Shaping a nanobody against an Oricola PilZ domain

Our target was a PilZ domain-containing protein from Oricola. The site was a face of strands and loops, bordered by helices near both ends of the chain.

Target sequence: MDQRSATRHDARMFIKIRNGTYDQGAMVVDISRTGMGVEMHDTRNMRIGDRVEVHSEKLGFLNGQIRWVRGNRLGILFDMNSNNAAKIAGFFKYYHR

Starting nanobody: QVQLQESGGGLVQAGGSLRLSCAASGTLFSAVARGWYRQAPGKERELVAGIDRGGETLYADSVKGRFTISRDNAKNTVYLQMNSLKPEDTAVYYCAVYKLVLDGTIRLYPYWGQGTQVTVSS

Co-folded model of the target and the binder:
Amino acid sequence: MDQRSATRHDARMFIKIRNGTYDQGAMVVDISRTGMGVEMHDTRNMRIGDRVEVHSEKLGFLNGQIRWVRGNRLGILFDMNSNNAAKIAGFFKYYHR
Amino acid sequence: QVQLQESGGGLVQAGGSLRLSCAASGTLFSAVARGWYRQAPGKERELVAGIDRGGETLYADSVKGRFTISRDNAKNTVYLQMNSLKPEDTAVYYCAVYKLVLDGTIRLYPYWGQGTQVTVSS
Repeated sequence: MDQRSATRHDARMFIKIRNGTYDQGAMVVDISRTGMGVEMHDTRNMRIGDRVEVHSEKLGFLNGQIRWVRGNRLGILFDMNSNNAAKIAGFFKYYHR
Repeated sequence: QVQLQESGGGLVQAGGSLRLSCAASGTLFSAVARGWYRQAPGKERELVAGIDRGGETLYADSVKGRFTISRDNAKNTVYLQMNSLKPEDTAVYYCAVYKLVLDGTIRLYPYWGQGTQVTVSS
């Protein structure tokens, strides 16, 4: 069947990354069960080790830690807890049908 | 499999306006977002504006209020209206299409246009 139907109205890859009181819009570049890579305009306020909150319509609110910063991209390792695991599992079920 | 053609670049004085267009053709069924990037000499390519399939937009802080991304789905075309241009906006502007790839992870894979030069003189 048409793969486009899985990506129509539910392809919400624009998210918010909050680092303290500062937040910024970002685009998801990739996501695995343990973390995500994102791209944003400005990574100057994002440092390795920082605790961040991911705000996504599809993922909900997840906590994690910045593991790398490369140019305008950064990688986030998700916190390992049951609430985050459930949200991530639901996200993968939604896109991998 | 995806072809992107940018147009509308050129030379303009500071304070002026340009409208960039990006027509897409080929296989677009898995495309989930479109965007404009720019690359100035000696700098990394940076996201300027994006629009997803649902119509939500994203802008770099440096262009908010001056640039507007929009689309015409019937023509498979996205636009970048650039107003109040500054010399700092001088760059090659690239159109991008992101396709969703599902391979045990969830990834966005970019396809790029050839770029169009925007030069803003002082």

All structures and binding effects here were computed, not measured. Numbering ran sequentially along each chain, without an antibody scheme. Every change was made in the nanobody and compared with the baseline, the best design up to that point.

1. With Y98->H, predicted affinity improved over the starting design. Both rings packed on target M27 from CDR3, while nanobody D52 gained a salt bridge to target R12. The smaller ring may have let the surfaces settle together differently. H98 joined the baseline.

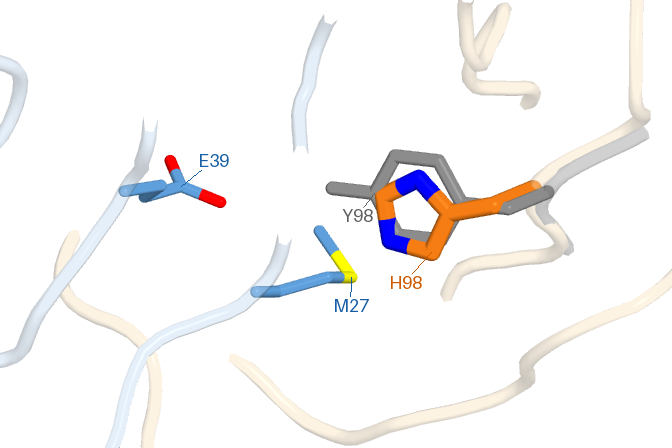
Y98->H beside target M27 and E39, with the old side chain gray, the new one orange and target residues blue. The close-ups each come from a single predicted structure, whose polar contacts are dashed; only those that persist from model to model count as bonds in the text.

2. Applied to the baseline, L108->V strongly disfavored predicted binding. This CDR3 residue kept its backbone hydrogen bond to target V29, but its packing shifted from target M13 and M27 to M13 and V29. The new D52 salt bridge also disappeared. Valine was probably too short to reach M27.

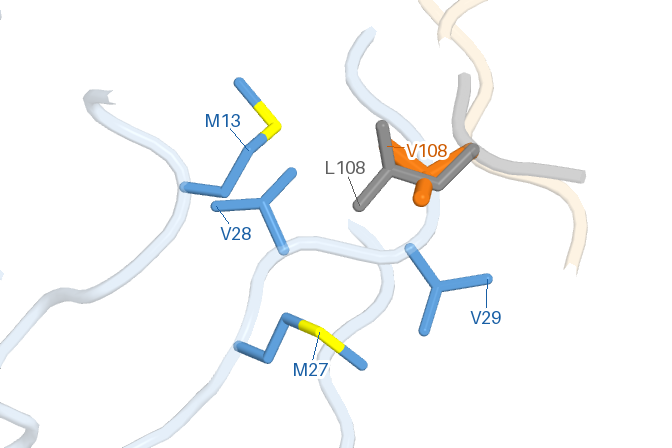
L108->V with target M13, M27, V28 and V29.

3. The mutant F29->A/I51->F/T105->M was classed as sharply affinity-reducing, with no reliable complex predicted. F29 in CDR1 had rested on target R4, whereas I51 in CDR2 and T105 in CDR3 had only grazed the target. Lost aromatic packing or added bulk could have been responsible.

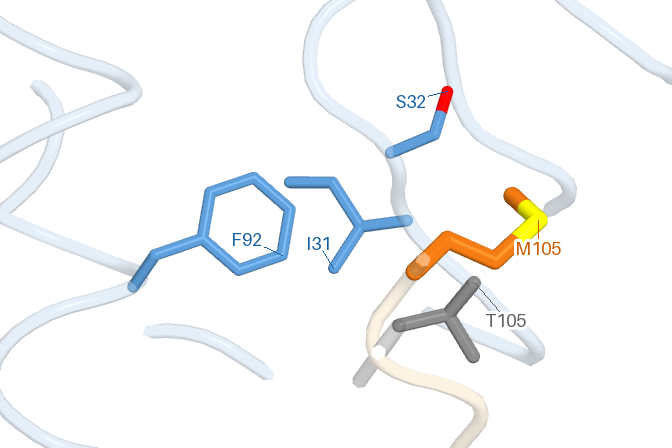
T105->M near target I31, S32 and F92.

4. Predicted binding by G50->E/L100->H trailed the baseline badly, and no dependable pose emerged. The changes put a charge in CDR2 near target F14 and a polar ring where CDR3 leucine had packed on target Y95. Either might have suited those aromatic neighbors poorly.

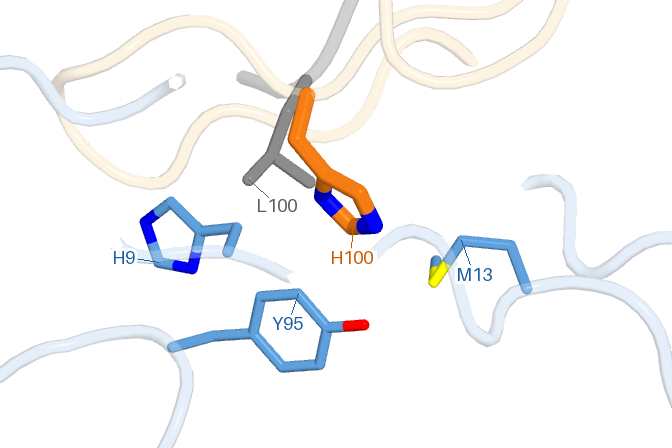
L100->H overlaid on the baseline pose, with target H9, M13 and Y95.

5. Taken together, F29->L/T57->S/L100->Q appeared to disfavor binding strongly in the model. Neither L29 nor Q100 held a steady contact, and CDR2 position 57 still only brushed target F14. Nanobody L102 also left target Y95 and H96, suggesting that polar glutamine had loosened a hydrophobic cluster, although it was not tested alone.

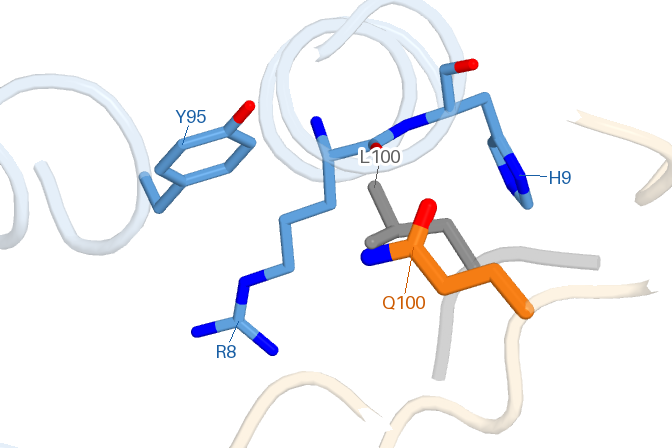
L100->Q with target R8, H9 and Y95.

6. With I106->L, predicted affinity diminished. Isoleucine had nestled from CDR3 against target I31, F91, F92, Y95 and H96. Leucine kept the backbone hydrogen bond to I31 but gave up F92 and H96 while picking up M13. Since the two are equal in size, shape seemed to matter.

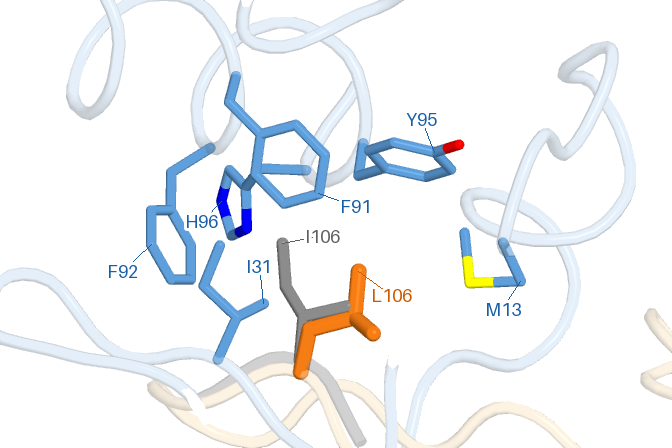
I106->L among target M13, I31, F91, F92, Y95 and H96.

7. Applied to the baseline, D103->G/G104->E favored predicted binding. At the CDR3 tip, D103 had merely skimmed target H96, whereas G103 made a backbone hydrogen bond to it. E104 stayed peripheral, and nanobody T105 gained packing on target D30. Moving the flexible glycine may have eased the turn, and both changes were carried forward.

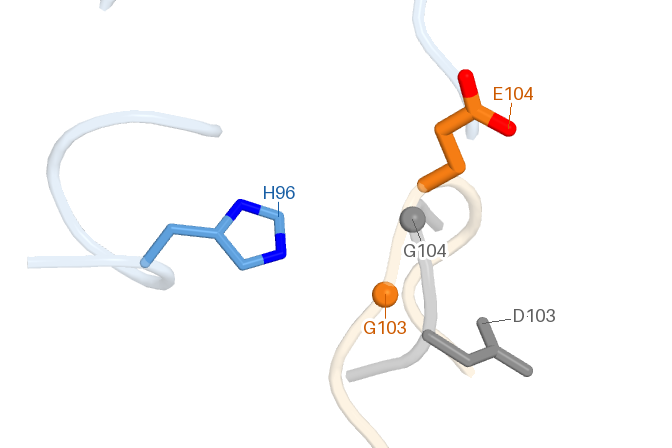
D103->G/G104->E beside target H96.

8. The mutant F29->S/G54->A was classed as roughly neutral for predicted affinity and was not adopted. Serine gave up the ring's packing on target M1, Q3 and A6, while position 54 in CDR2 stayed marginal near target D10. Those N-terminal contacts apparently contributed little.

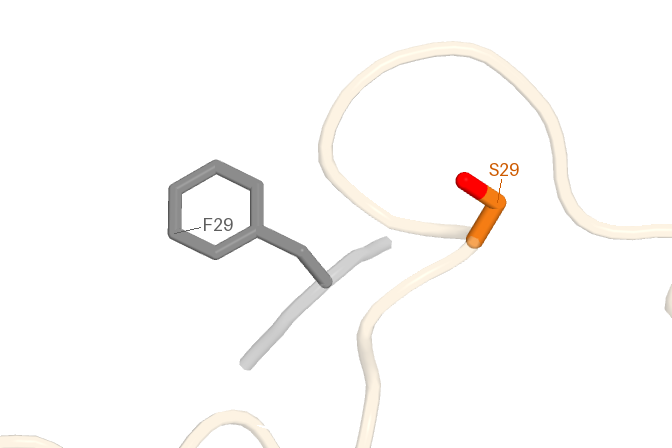
F29->S with the earlier nanobody overlaid on the new pose and no target residue close enough to draw.

9. Predicted binding by D52->N/G103->K fell far behind the baseline. N52 in CDR2 still packed on target F14, and K103 kept the backbone bond to target H96. However, nanobody R53 lost its hydrogen bond to the target A6 backbone, and I106 left H96. Removing an acid and adding a base may have been unfavorable at this arginine-bearing site.

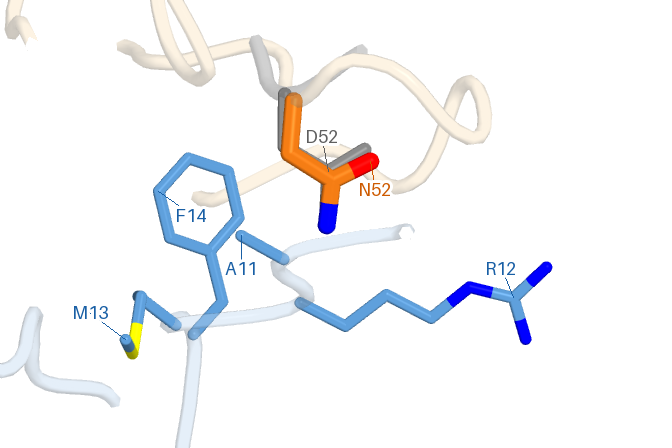
D52->N with target A11, R12, M13 and F14.

10. Taken on its own, L100->F appeared to disfavor binding heavily in the model. The ring kept target Y95 but exchanged H9 for M13. Despite gains elsewhere, nanobody A33 lost target F14, and framework Y37 lost its hydrogen bond and packing with target E39. The extra bulk may have tilted the nanobody.

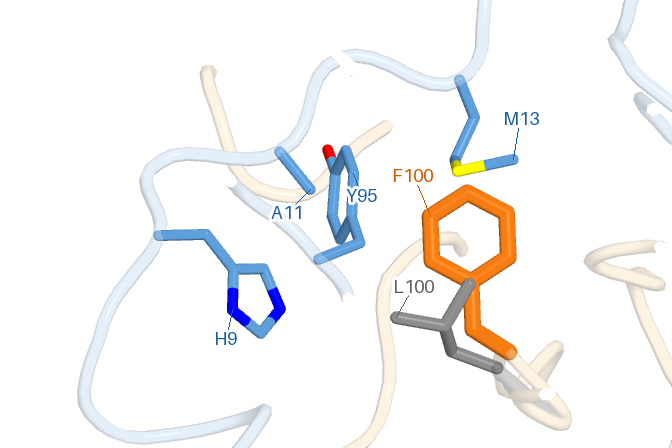
L100->F with target H9, A11, M13 and Y95.

11. With T57->I/H98->E/G103->L, predicted affinity dropped steeply, and the model found no convincing pose. T57 had been marginal, but the other changes removed the ring on target M27 and the glycine bonded to target H96. Repulsion between nanobody E98 and nearby target E39 was one possible cause.

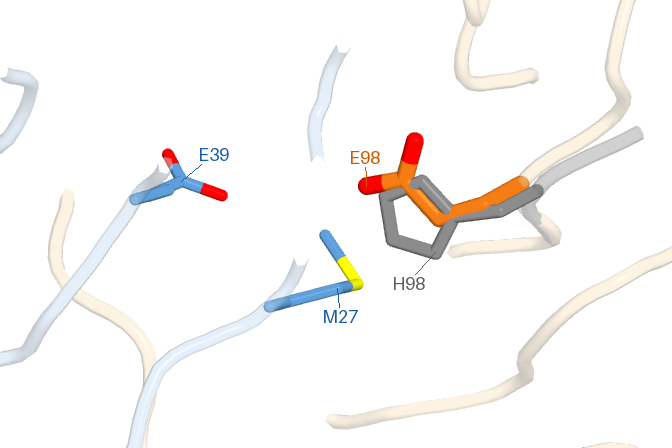
H98->E overlaid on the baseline pose, with target M27 and E39.

12. Applied to the baseline, F29->I/D52->S disfavored predicted binding. I29 touched target T7 instead of M1, Q3 and A6, while S52 kept target F14 and added A11. Nanobody I106 lost target H96. Position 29 had already tolerated serine, so suspicion fell on the missing aspartate, without proof.

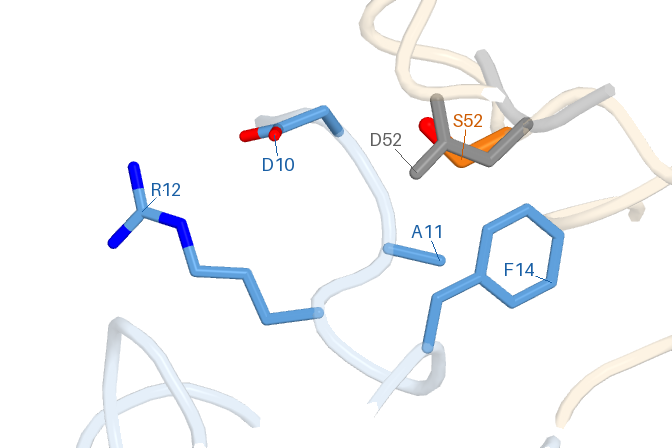
D52->S with target D10, A11, R12 and F14.

13. The mutant A31->V/A33->V/L100->I was classed as affinity-enhancing in the prediction. In CDR1, position 31 still made no steady contact, but V33 extended alanine's packing on target F14 to M13 and M27, plausibly filling hydrophobic space. I100 kept target Y95 and released H9. Nanobody L102 gained target Q3 and S5, and framework D61 reached target H41, although I106 lost H96. All three changes entered the baseline, their individual shares unknown.

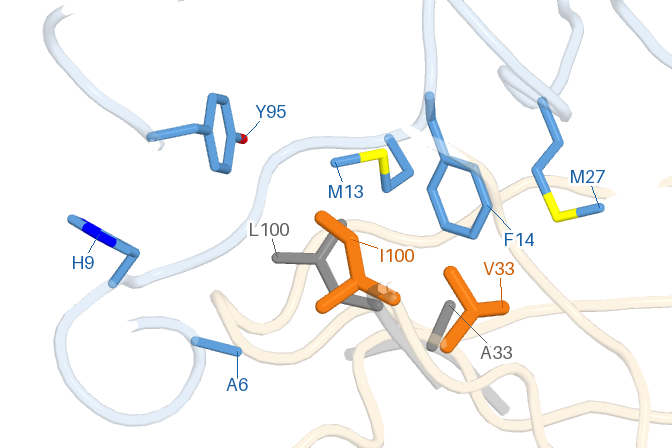
A33->V and L100->I with target A6, H9, M13, F14, M27 and Y95.

14. Predicted binding by R107->P fell far short of the baseline, with no trustworthy pose. This CDR3 arginine had packed on target D30 and formed a salt bridge with it. Proline removed the charge and probably distorted the stretch where nanobody I106 and L108 paired with the target backbone.

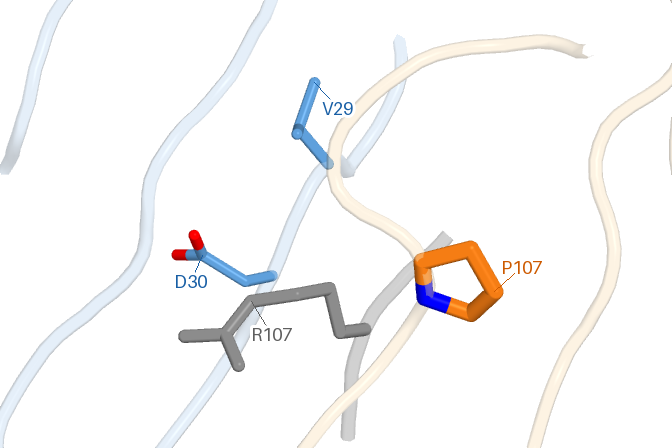
R107->P overlaid on the baseline pose, with target V29 and D30.

15. Taken together, D52->E/G103->A/I106->M appeared to disfavor binding severely in the model. E52 gained a salt bridge to target R12, and A103 kept its bond to target H96. But M106 abandoned target F92 and Y95 for M13, V28 and D30, and nanobody L102 lost target Q3 and S5. The new salt bridge apparently could not offset the rearranged CDR3 packing.

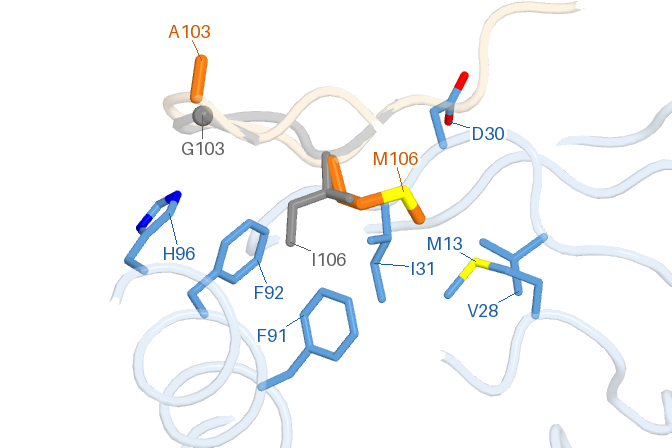
G103->A and I106->M with target M13, V28, D30, I31, F91, F92 and H96.

16. With I106->Y, predicted affinity declined. Tyrosine kept the backbone bond to target I31 and added a hydrogen bond to target H96, but no longer packed on I31. The contacts of nanobody R53 also shifted. As with leucine, isoleucine's particular shape seemed hard to replace.

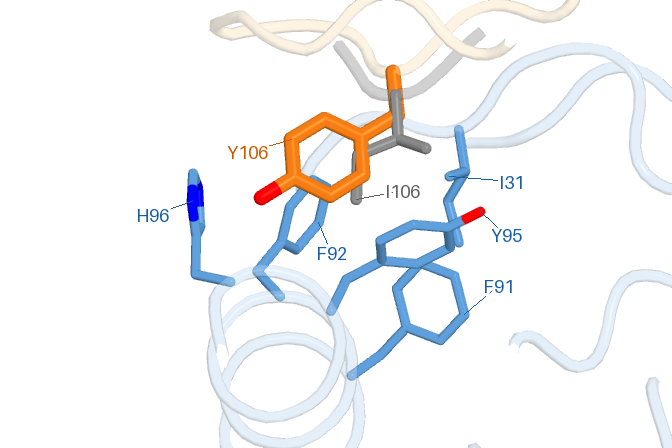
I106->Y among target I31, F91, F92, Y95 and H96.

17. Applied to the baseline, D52->T/R107->V disfavored predicted binding. T52 still packed on target F14, but V107 only grazed target D30 and could not form the salt bridge. Nanobody R53 also lost its hydrogen bonds to the target backbone. The setback was milder than with proline, perhaps because valine suits an extended strand.

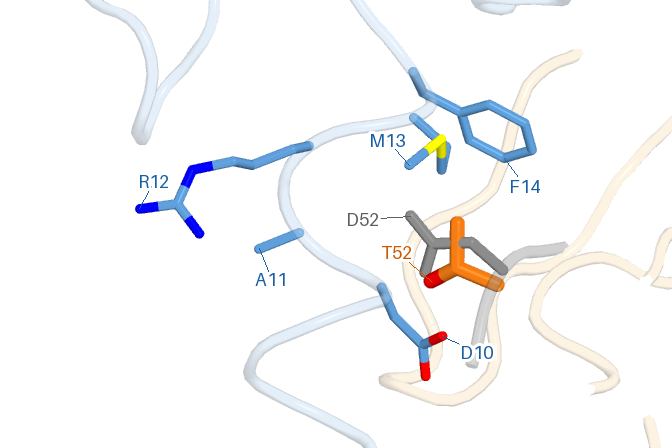
D52->T with target D10, A11, R12, M13 and F14.

18. The mutant T57->M/I106->Y/L108->Y was classed as strongly affinity-reducing in the prediction. M57 stayed marginal, and both tyrosines kept their backbone bonds, but Y108 lost target M27. Nanobody E56 and D61 also let go of target R12 and H41. The result was poorer than I106->Y alone, again hinting that position 108 needed to reach M27.

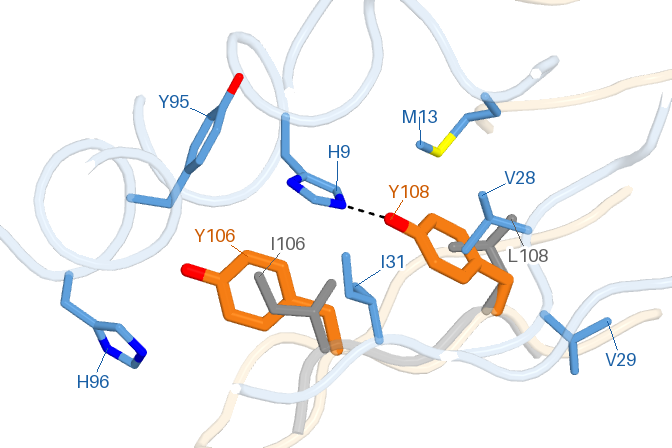
I106->Y and L108->Y with target H9, M13, V28, V29, I31, Y95 and H96.

The best design overall was mutant 13, which carried A31->V/A33->V/Y98->H/L100->I/D103->G/G104->E. Its predicted binding was far better than that of the start, and its interface was modelled with confidence.

Final nanobody: QVQLQESGGGLVQAGGSLRLSCAASGTLFSVVVRGWYRQAPGKERELVAGIDRGGETLYADSVKGRFTISRDNAKNTVYLQMNSLKPEDTAVYYCAVHKIVLGETIRLYPYWGQGTQVTVSS

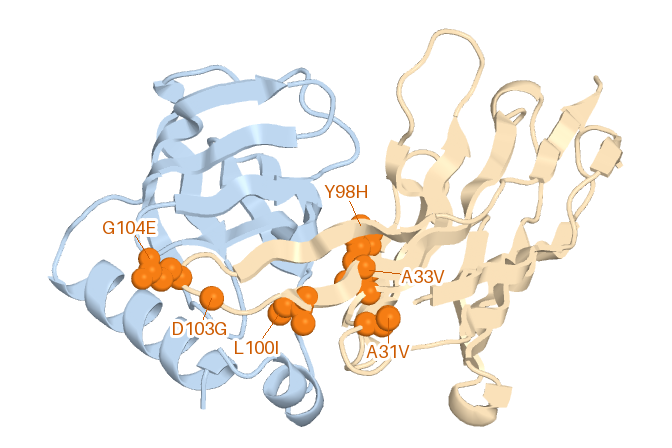
The final complex, with the target pale blue, the nanobody pale orange and side chains that differ from the start as orange spheres.

So what did this target want? The predictions favored a CDR3 strand paired with the backbone of target V29 and I31. Along it, they favored isoleucine at 106 against target I31 and the aromatic helix, arginine at 107 opposite target D30, and leucine at 108 reaching target M13 and M27. Histidine at 98 suited that same methionine-rich patch, as did valine at 33, though valine was never tested alone.

The favored designs also had leucine or isoleucine at 100 against target Y95, glycine at 103 near target H96, and aspartate at 52 beside target F14, although the evidence for 52 and 103 came only from combined changes. Nanobody Y37, E56 and D61 supplied polar contacts to target E39, R12 and H41, while position 29 seemed dispensable. The predictions argued against proline in the pairing strand, aromatic or polar residues at 100, and reshaping 106 or 108, even when the replacement brought a new hydrogen bond.